# Nanobody mutations against a bacterial HTH arsR-type domain-containing protein

Target, the HTH arsR-type domain-containing protein: MPELDPIIHAPNRLRICAMLATSAELDFRLLKAQLDVSDSVLSKQLKALEDANYIEAKKRSYNGRPRTWVSLTDLGQLAFNNHVAALKSIINND

Starting nanobody, numbered sequentially along the chain: QVQLQESGGGLVQAGGSLRLSCAASGTILSKKTVGWYRQAPGKEREFVATILADGYAVYADSVKGRFTISRDNAKNTVYLQMNSLKPEDTAVYYCAVYARGRELPEYWGQGTQVTVSS

Predicted structure:
């Protein structure tokens, strides 16, 4: 039985990975709005994913202001795919 | 300066086992994502396994159930236990260390040859 990924298996981190798996890059403000959380909560979730090398964050200027853009790494994509497979196995009692 | 030294490679018959070691200086492996990659002749380098700072491991599908990555923090060393070896596992195996939040590993070892004979 595949093991659940302890980094990804948290409500907000699972949602972040799911959003990033379908997009090349997402802005911090979009992630915050979709998750309906504070800056502090989102920053902590992103830090955990960054520490695992599951995401990469880049600062880029937009209209003279810095914006943080987030993307899933190849390792992060593999870990997310493994986690989805593990969830499916548990649901199907495999 | 960061240095990674792999050891433990060699010639082994199919079905056999080897344990690779990656000893590090200039960085603390317990605080980093550490991986094993391999490269067979004429092929691109491919991911094998990683161990995260908290000890969670991620494996390529081709090695799941046969390989185990582990870490000894006291020795600043990461291991790859390779069981049920197959000829297709023949490659140069590289230890690699990621910088925080980066897509690709920052530091690489020199590699150790693993040859699996049928």
């Amino acid at each position: 039985m595949p093991e659940l990924d302890p980094i990804i298996h948290a409500p907000n981190r699972l949602r972040i990975c799911a959003m990033l798996a379908t997009s090349a890059e997402l802005d911090f403000r979009l992630l915050k709005a979709q998750l309906d959380v504070s800056d502090s909560v989102l920053s902590k979730q992103l830090k955990a994913l960054e520490d695992a090398n599951y995401i990469e964050a880049k600062k880029r200027s937009y209209n003279g202001r810095p914006r943080t853009w987030v993307s899933l790494t190849d390792l992060g994509q593999l870990a997310f795919n493994n986690h989805v497979a593990a969830l499916k196995s548990i649901i199907n009692n495999d | 300066q960061v240095q990674l030294q792999e050891s433990g490679g060699g010639l082994v018959q199919a079905g056999g086992s080897l344990r690779l070691s990656c000893a590090a200086s200039g960085t603390i492996l317990s605080k980093k994502t550490v991986g094993w990659y391999r490269q067979a002749p004429g092929k691109e380098r491919e991911f094998v396994a990683t161990i995260l700072a908290d000890g969670y491991a991620v494996y390529a599908d081709s090695v799941k159930g046969r390989f185990t990555i582990s870490r000894d923090n006291a020795k600043n060393t990461v291991y790859l236990q390779m069981n049920s070896l197959k000829p297709e596992d023949t490659a140069v195996y590289y230890c690699a260390v990621y910088a925080r939040g980066r897509e690709l590993p920052e530091y690489w070892g020199q590699g150790t040859q693993v040859t699996v004979s049928s």

All structures and binding changes described here were predicted by computation, not observed in experiments.

## The CDR loops around target N53

In round 1, R102T was predicted to be roughly neutral for binding the target. The binder lost a salt bridge to target E56 but kept its backbone hydrogen bond to target N53, suggesting that this salt bridge was dispensable. The starting design remained the current lead.

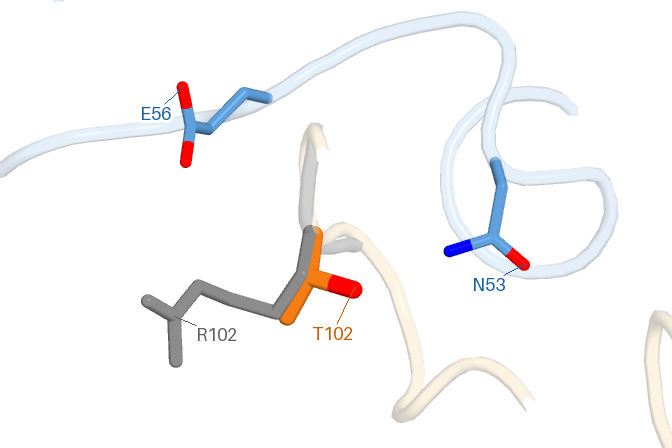
R102T beside target N53 and E56, with the old side chain gray, the new one orange and target residues blue. The close-ups each come from a single predicted structure, whose polar contacts are dashed; the text goes by what most predictions agree on, which may be fewer bonds.

In round 2, L52Y made the modelled binder stick far less tightly. Leucine had rested against target A52 and Y54, whereas the variant could not be placed reliably. Tyrosine was probably too bulky for this hydrophobic site.

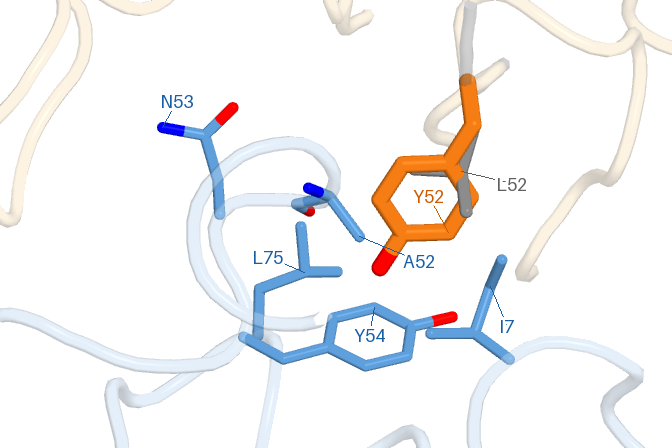
L52Y overlaid on the earlier design's pose, near target A52, Y54 and L75.

The T33Q variant of round 3 seemed, by prediction, to bind much less strongly than the current lead. Threonine had hydrogen-bonded to target N53, and no dependable complex emerged with glutamine. Although also polar, glutamine may have been too long for that bond.

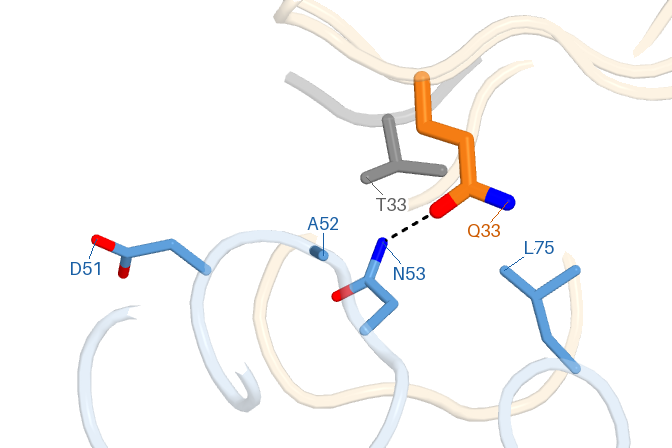
T33Q near target D51, A52 and N53.

## CDR2 and the CDR3 turn at target E50

Modelled with the target in round 4, D54V+Y59S+G101R was a far weaker binder. Binder positions 54 and 59 stayed at the margins of the interface. R101 lay against target E50, but the backbone-to-backbone hydrogen bond that glycine had made there disappeared. Binder R100 also lost its salt bridge to E50, and binder E103 its bond to the target D74 backbone. A distorted CDR3 plausibly outweighed new CDR2 contacts with target L4 and A79.

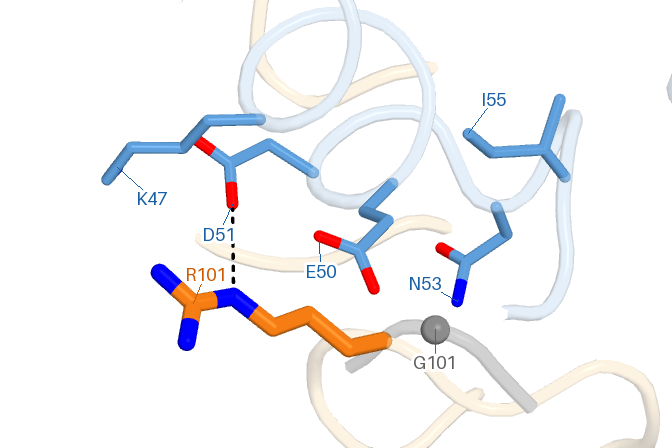
G101R near target K47, E50 and D51.

In round 5, Y56H+Y98N+G101L was computed to be highly detrimental to binding. Binder Y56 had covered target E3, D5 and P6, binder Y98 had leaned on target N53, and G101 had bonded to target E50. With all three replaced, the binding mode was uncertain and no single cause could be identified.

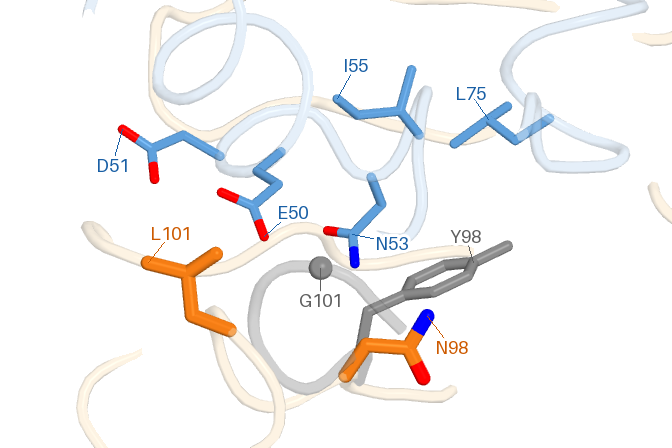
G101L and Y98N overlaid on the earlier design's pose, near target E50, N53 and L75.

Put simply, L52F in round 6 greatly loosened the predicted grip. Phenylalanine kept the contacts with target A52 and Y54 and reached target L75. Binder V58 lost L75, while other contacts formed with target I7, N53 and A79. The contacts did not explain so large a decline, but together with L52Y it suggested a poor fit for aromatic rings.

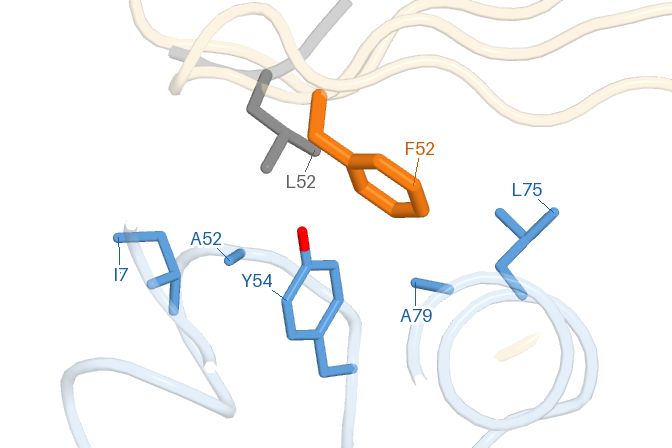
L52F among target I7, A52, Y54 and L75.

In round 7, Y98S+R100H+G101L appeared in the model to bind far less strongly than the current lead, and its position on the target was unresolved. The mutations removed the ring beside target N53, the arginine that paired with target E50 and D51, and the glycine. Any of these losses could have contributed.

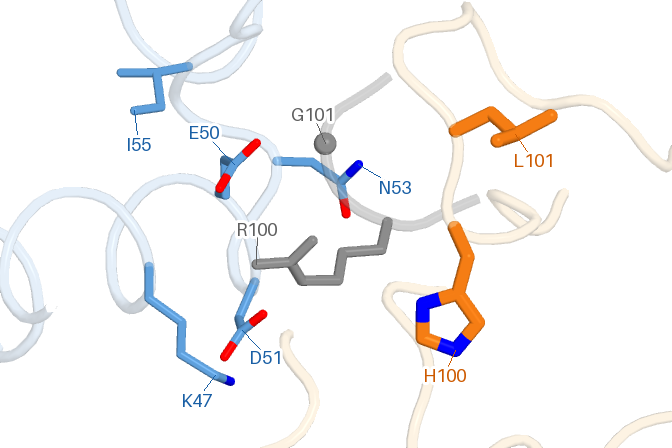
G101L and R100H overlaid on the earlier design's pose, near target K47, E50 and D51.

The G101V variant of round 8 was likewise modelled as a much weaker binder, with no trustworthy placement. This round isolated the glycine. Its backbone bond to target E50 probably required a conformation, or a closeness of approach, that a side chain would hinder.

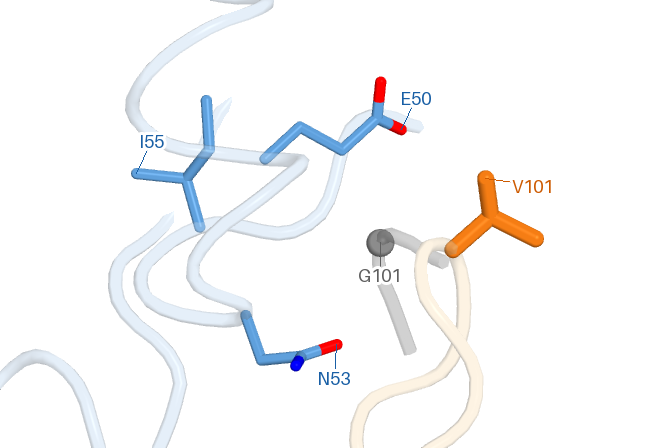
G101V near target E50, N53 and I55.

In round 9, Y56G was predicted to be detrimental relative to the current lead. Glycine made no lasting contact where tyrosine had covered target E3, D5 and P6. The ring therefore seemed to supply useful packing against the target's N-terminal loop.

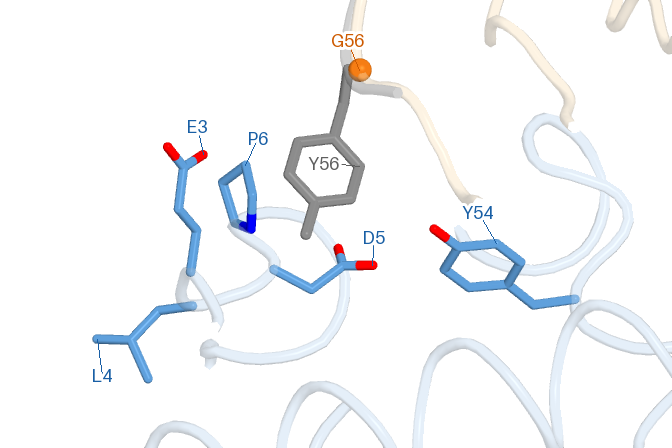
Y56G beside target E3, D5 and P6.

In round 10, D54F+G101S made the binder hold on far less tightly in the prediction, leaving no well-defined complex. Binder D54 had only grazed target I7. Losing the glycine beside target E50 was the likelier cause, although the phenylalanine could not be excluded.

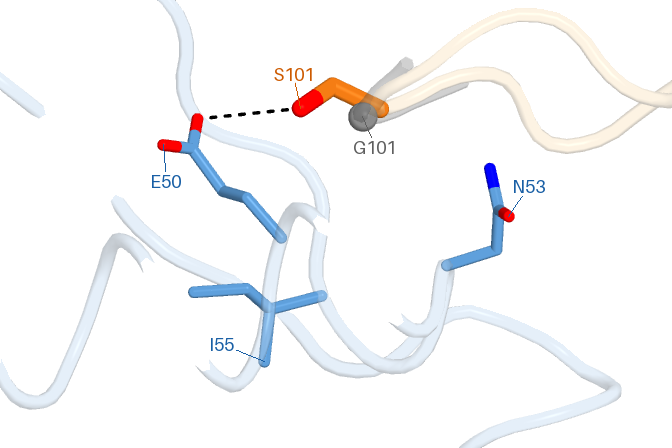
G101S near target E50, N53 and I55.

The round 11 variant, L52P+Y98L, was expected to bind less strongly than the current lead. P52 retained target A52 but lost target Y54, and binder Y56 lost target D5. L98 still touched target N53, while binder T33 gained a hydrogen bond to the target D51 backbone and packing against N53. Those gains apparently did not offset the reduced CDR2 packing, though neither mutation was tested alone.

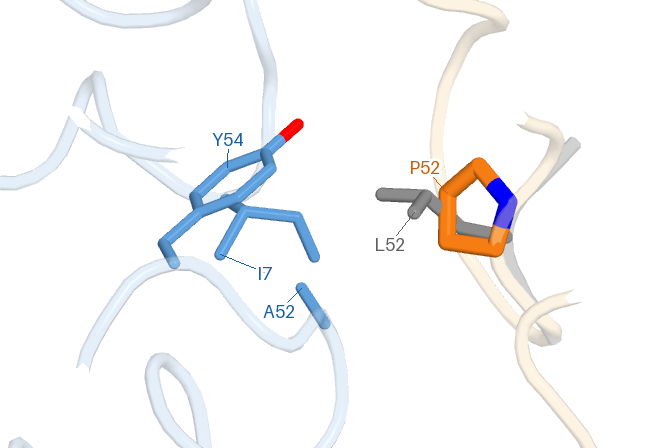
L52P near target I7, A52 and Y54.

## The flanks of CDR3 and neighbouring CDR1 and CDR2 sites

Modelled in round 12, E103H was a far weaker binder and could not be positioned with certainty. Glutamate had touched target T73 and hydrogen-bonded to the target D74 backbone, despite lying near the like charges of target E56 and D74. Histidine, shorter in reach and mostly uncharged, may have given up those contacts without replacing them.

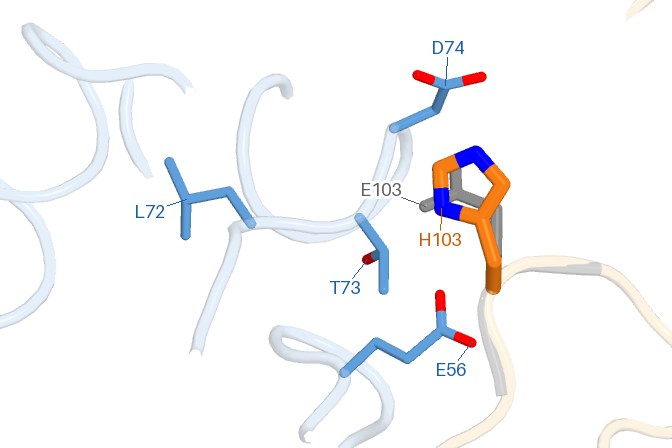
E103H near target E56, T73 and D74.

In round 13, T33I+L52K was predicted to harm binding severely, and its geometry remained unclear. Isoleucine could not supply threonine's hydrogen bond to target N53, and lysine put a charge where leucine had met target A52 and Y54. Either might have been responsible.

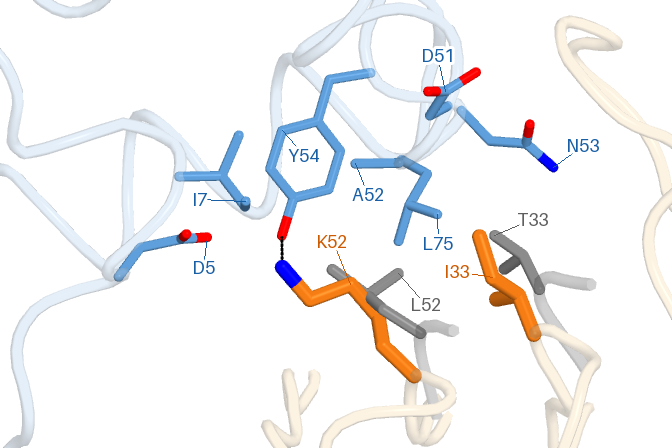
L52K and T33I near target A52, N53 and Y54.

R100I, in round 14, made the modelled binder stick much less tightly, with no credible arrangement on the target. Arginine had formed salt bridges with target E50 and D51, which isoleucine cannot do. That attraction seemed to matter more than any repulsion from nearby target K47.

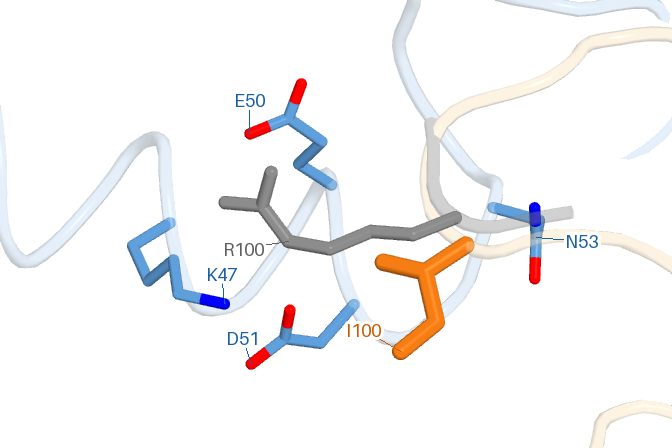
R100I near target K47, E50 and D51.

In round 15, Y98F+G101E seemed from the computation to bind far less strongly, again without a reliable complex. Phenylalanine preserved the ring that had met target N53. Glutamate, however, replaced the glycine and brought a negative charge toward target E50, making it the more plausible cause.

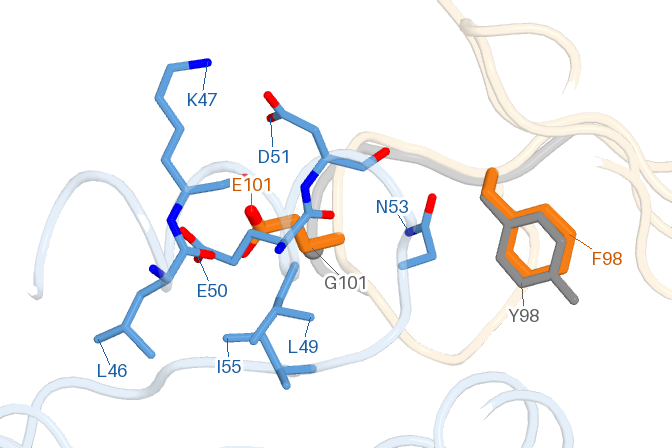
G101E and Y98F overlaid on the earlier design's pose, near target E50, D51 and N53.

The A99L variant of round 16 was modelled as a stronger binder and became the current lead. Position 99 kept its backbone hydrogen bond to target N53 and gained nothing new, so the contacts did not explain the improvement. Leucine may have steadied the loop itself.

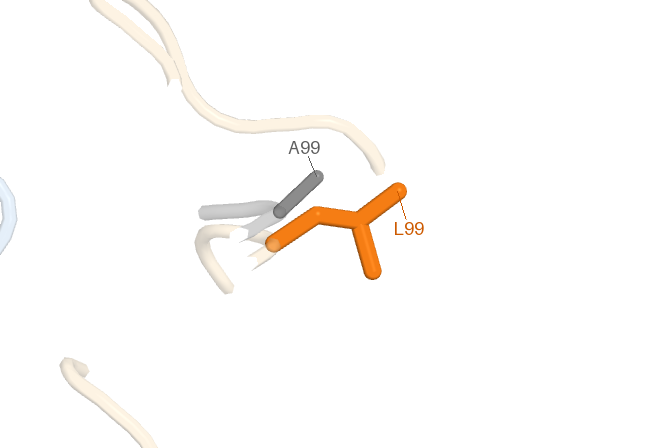
A99L, with no target residue close enough to be drawn.

In round 17, T33F+Y56R+V58F was predicted to be strongly detrimental relative to the A99L lead, and no convincing binding mode was found. It removed the hydroxyl that bonded to target N53 and the ring beside target P6. It also enlarged the valine that had nestled against target L75 and L78. These effects could not be separated.

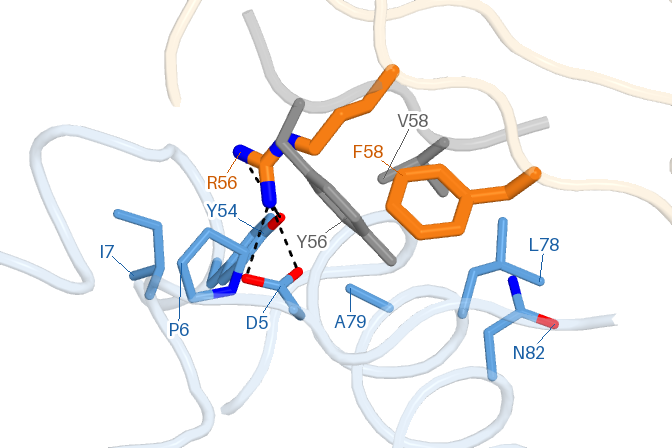
Y56R and V58F near target D5, P6, Y54 and L78.

In round 18, Y56F+E103R tightened predicted binding and was carried forward with A99L. F56 kept target E3, D5 and P6 and added target L4. R103 turned the repulsion from target E56 into a salt bridge and stayed against target T73. It also exchanged the bond to the target D74 backbone for hydrogen bonds to target S71 and the L72 backbone. Arginine's length and positive charge may have provided what histidine lacked, although either mutation could have driven the gain.

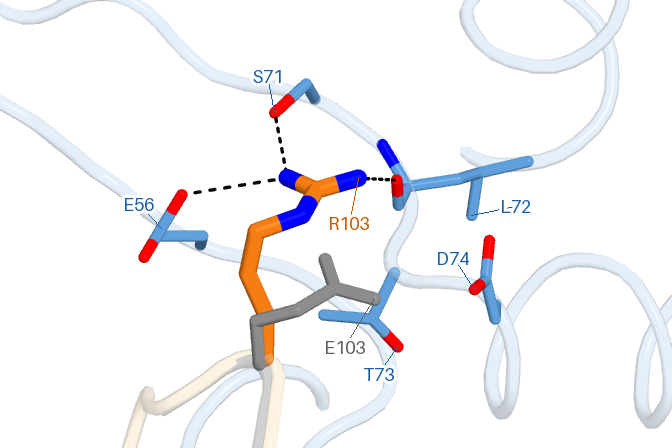
E103R beside target E56, S71, L72 and T73.

The I28D+T33N+R102K variant of round 19 was expected to bind more strongly than the current lead, and replaced it. N33 kept the hydrogen bond to target N53 and added one to the target D51 backbone, while binder V58 gained contact with target Y54. Position 28 made no persistent contact before or after, and K102 retained the backbone bond to N53. Asparagine, polar but shorter than glutamine, offered a plausible explanation that was not tested separately.

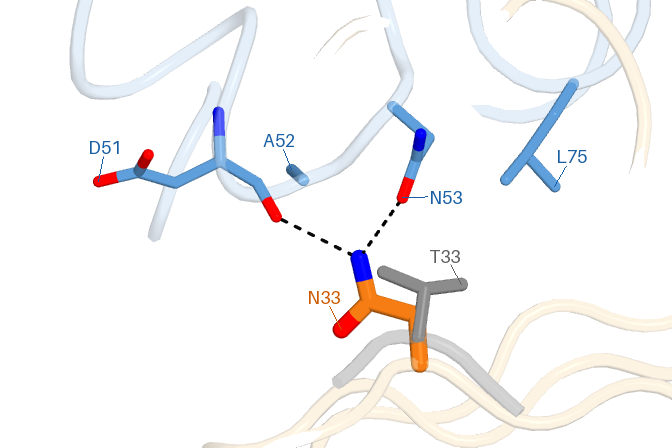
T33N near target D51, A52 and N53.

## The complete interface

The best design carried I28D+T33N+Y56F+A99L+R102K+E103R. It was predicted to bind far better than the starting nanobody, with a confidently modelled interface.

Final sequence: QVQLQESGGGLVQAGGSLRLSCAASGTDLSKKNVGWYRQAPGKEREFVATILADGFAVYADSVKGRFTISRDNAKNTVYLQMNSLKPEDTAVYYCAVYLRGKRLPEYWGQGTQVTVSS

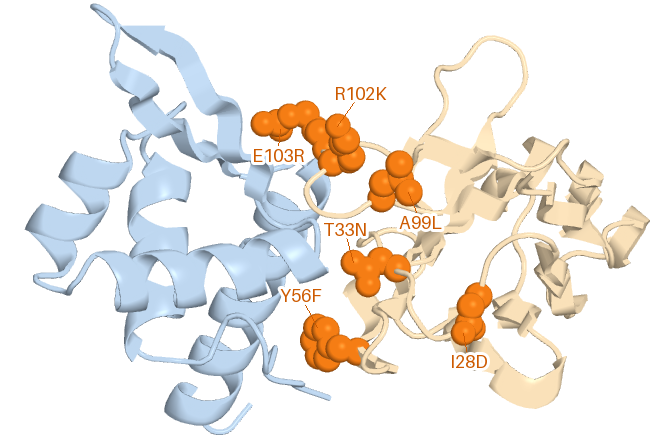
The final complex, with the target pale blue, the binder pale orange and side chains differing from the start shown as orange spheres.

The predictions favored a binder that surrounded target N53 with hydrogen bonds, from a short polar side chain at binder position 33 and the backbone at 99 and 102. Leucine was preferred to alanine at 99, and the side chain at 102 seemed tolerant of change. On the target's acidic surface, they favored R100 facing E50 and D51, with G101 allowing a backbone bond to E50. The best designs also had R103 facing target E56.

For hydrophobic packing, the models favored binder L52 against target A52 and Y54, and an aromatic ring at 56 against the target's N-terminal loop. Binder Y98 lay against target N53 and L75. Binder F47, T50 and V58 covered the target helix bearing L75 and L78, and binder K64 bonded to target N82, although none of these was varied alone.

The predictions argued against aromatic residues at binder position 52, glutamine at 33, glycine at 56, histidine at 103 and loss of the arginine at 100. Every variant with a side chain at 101 was predicted to bind far more weakly.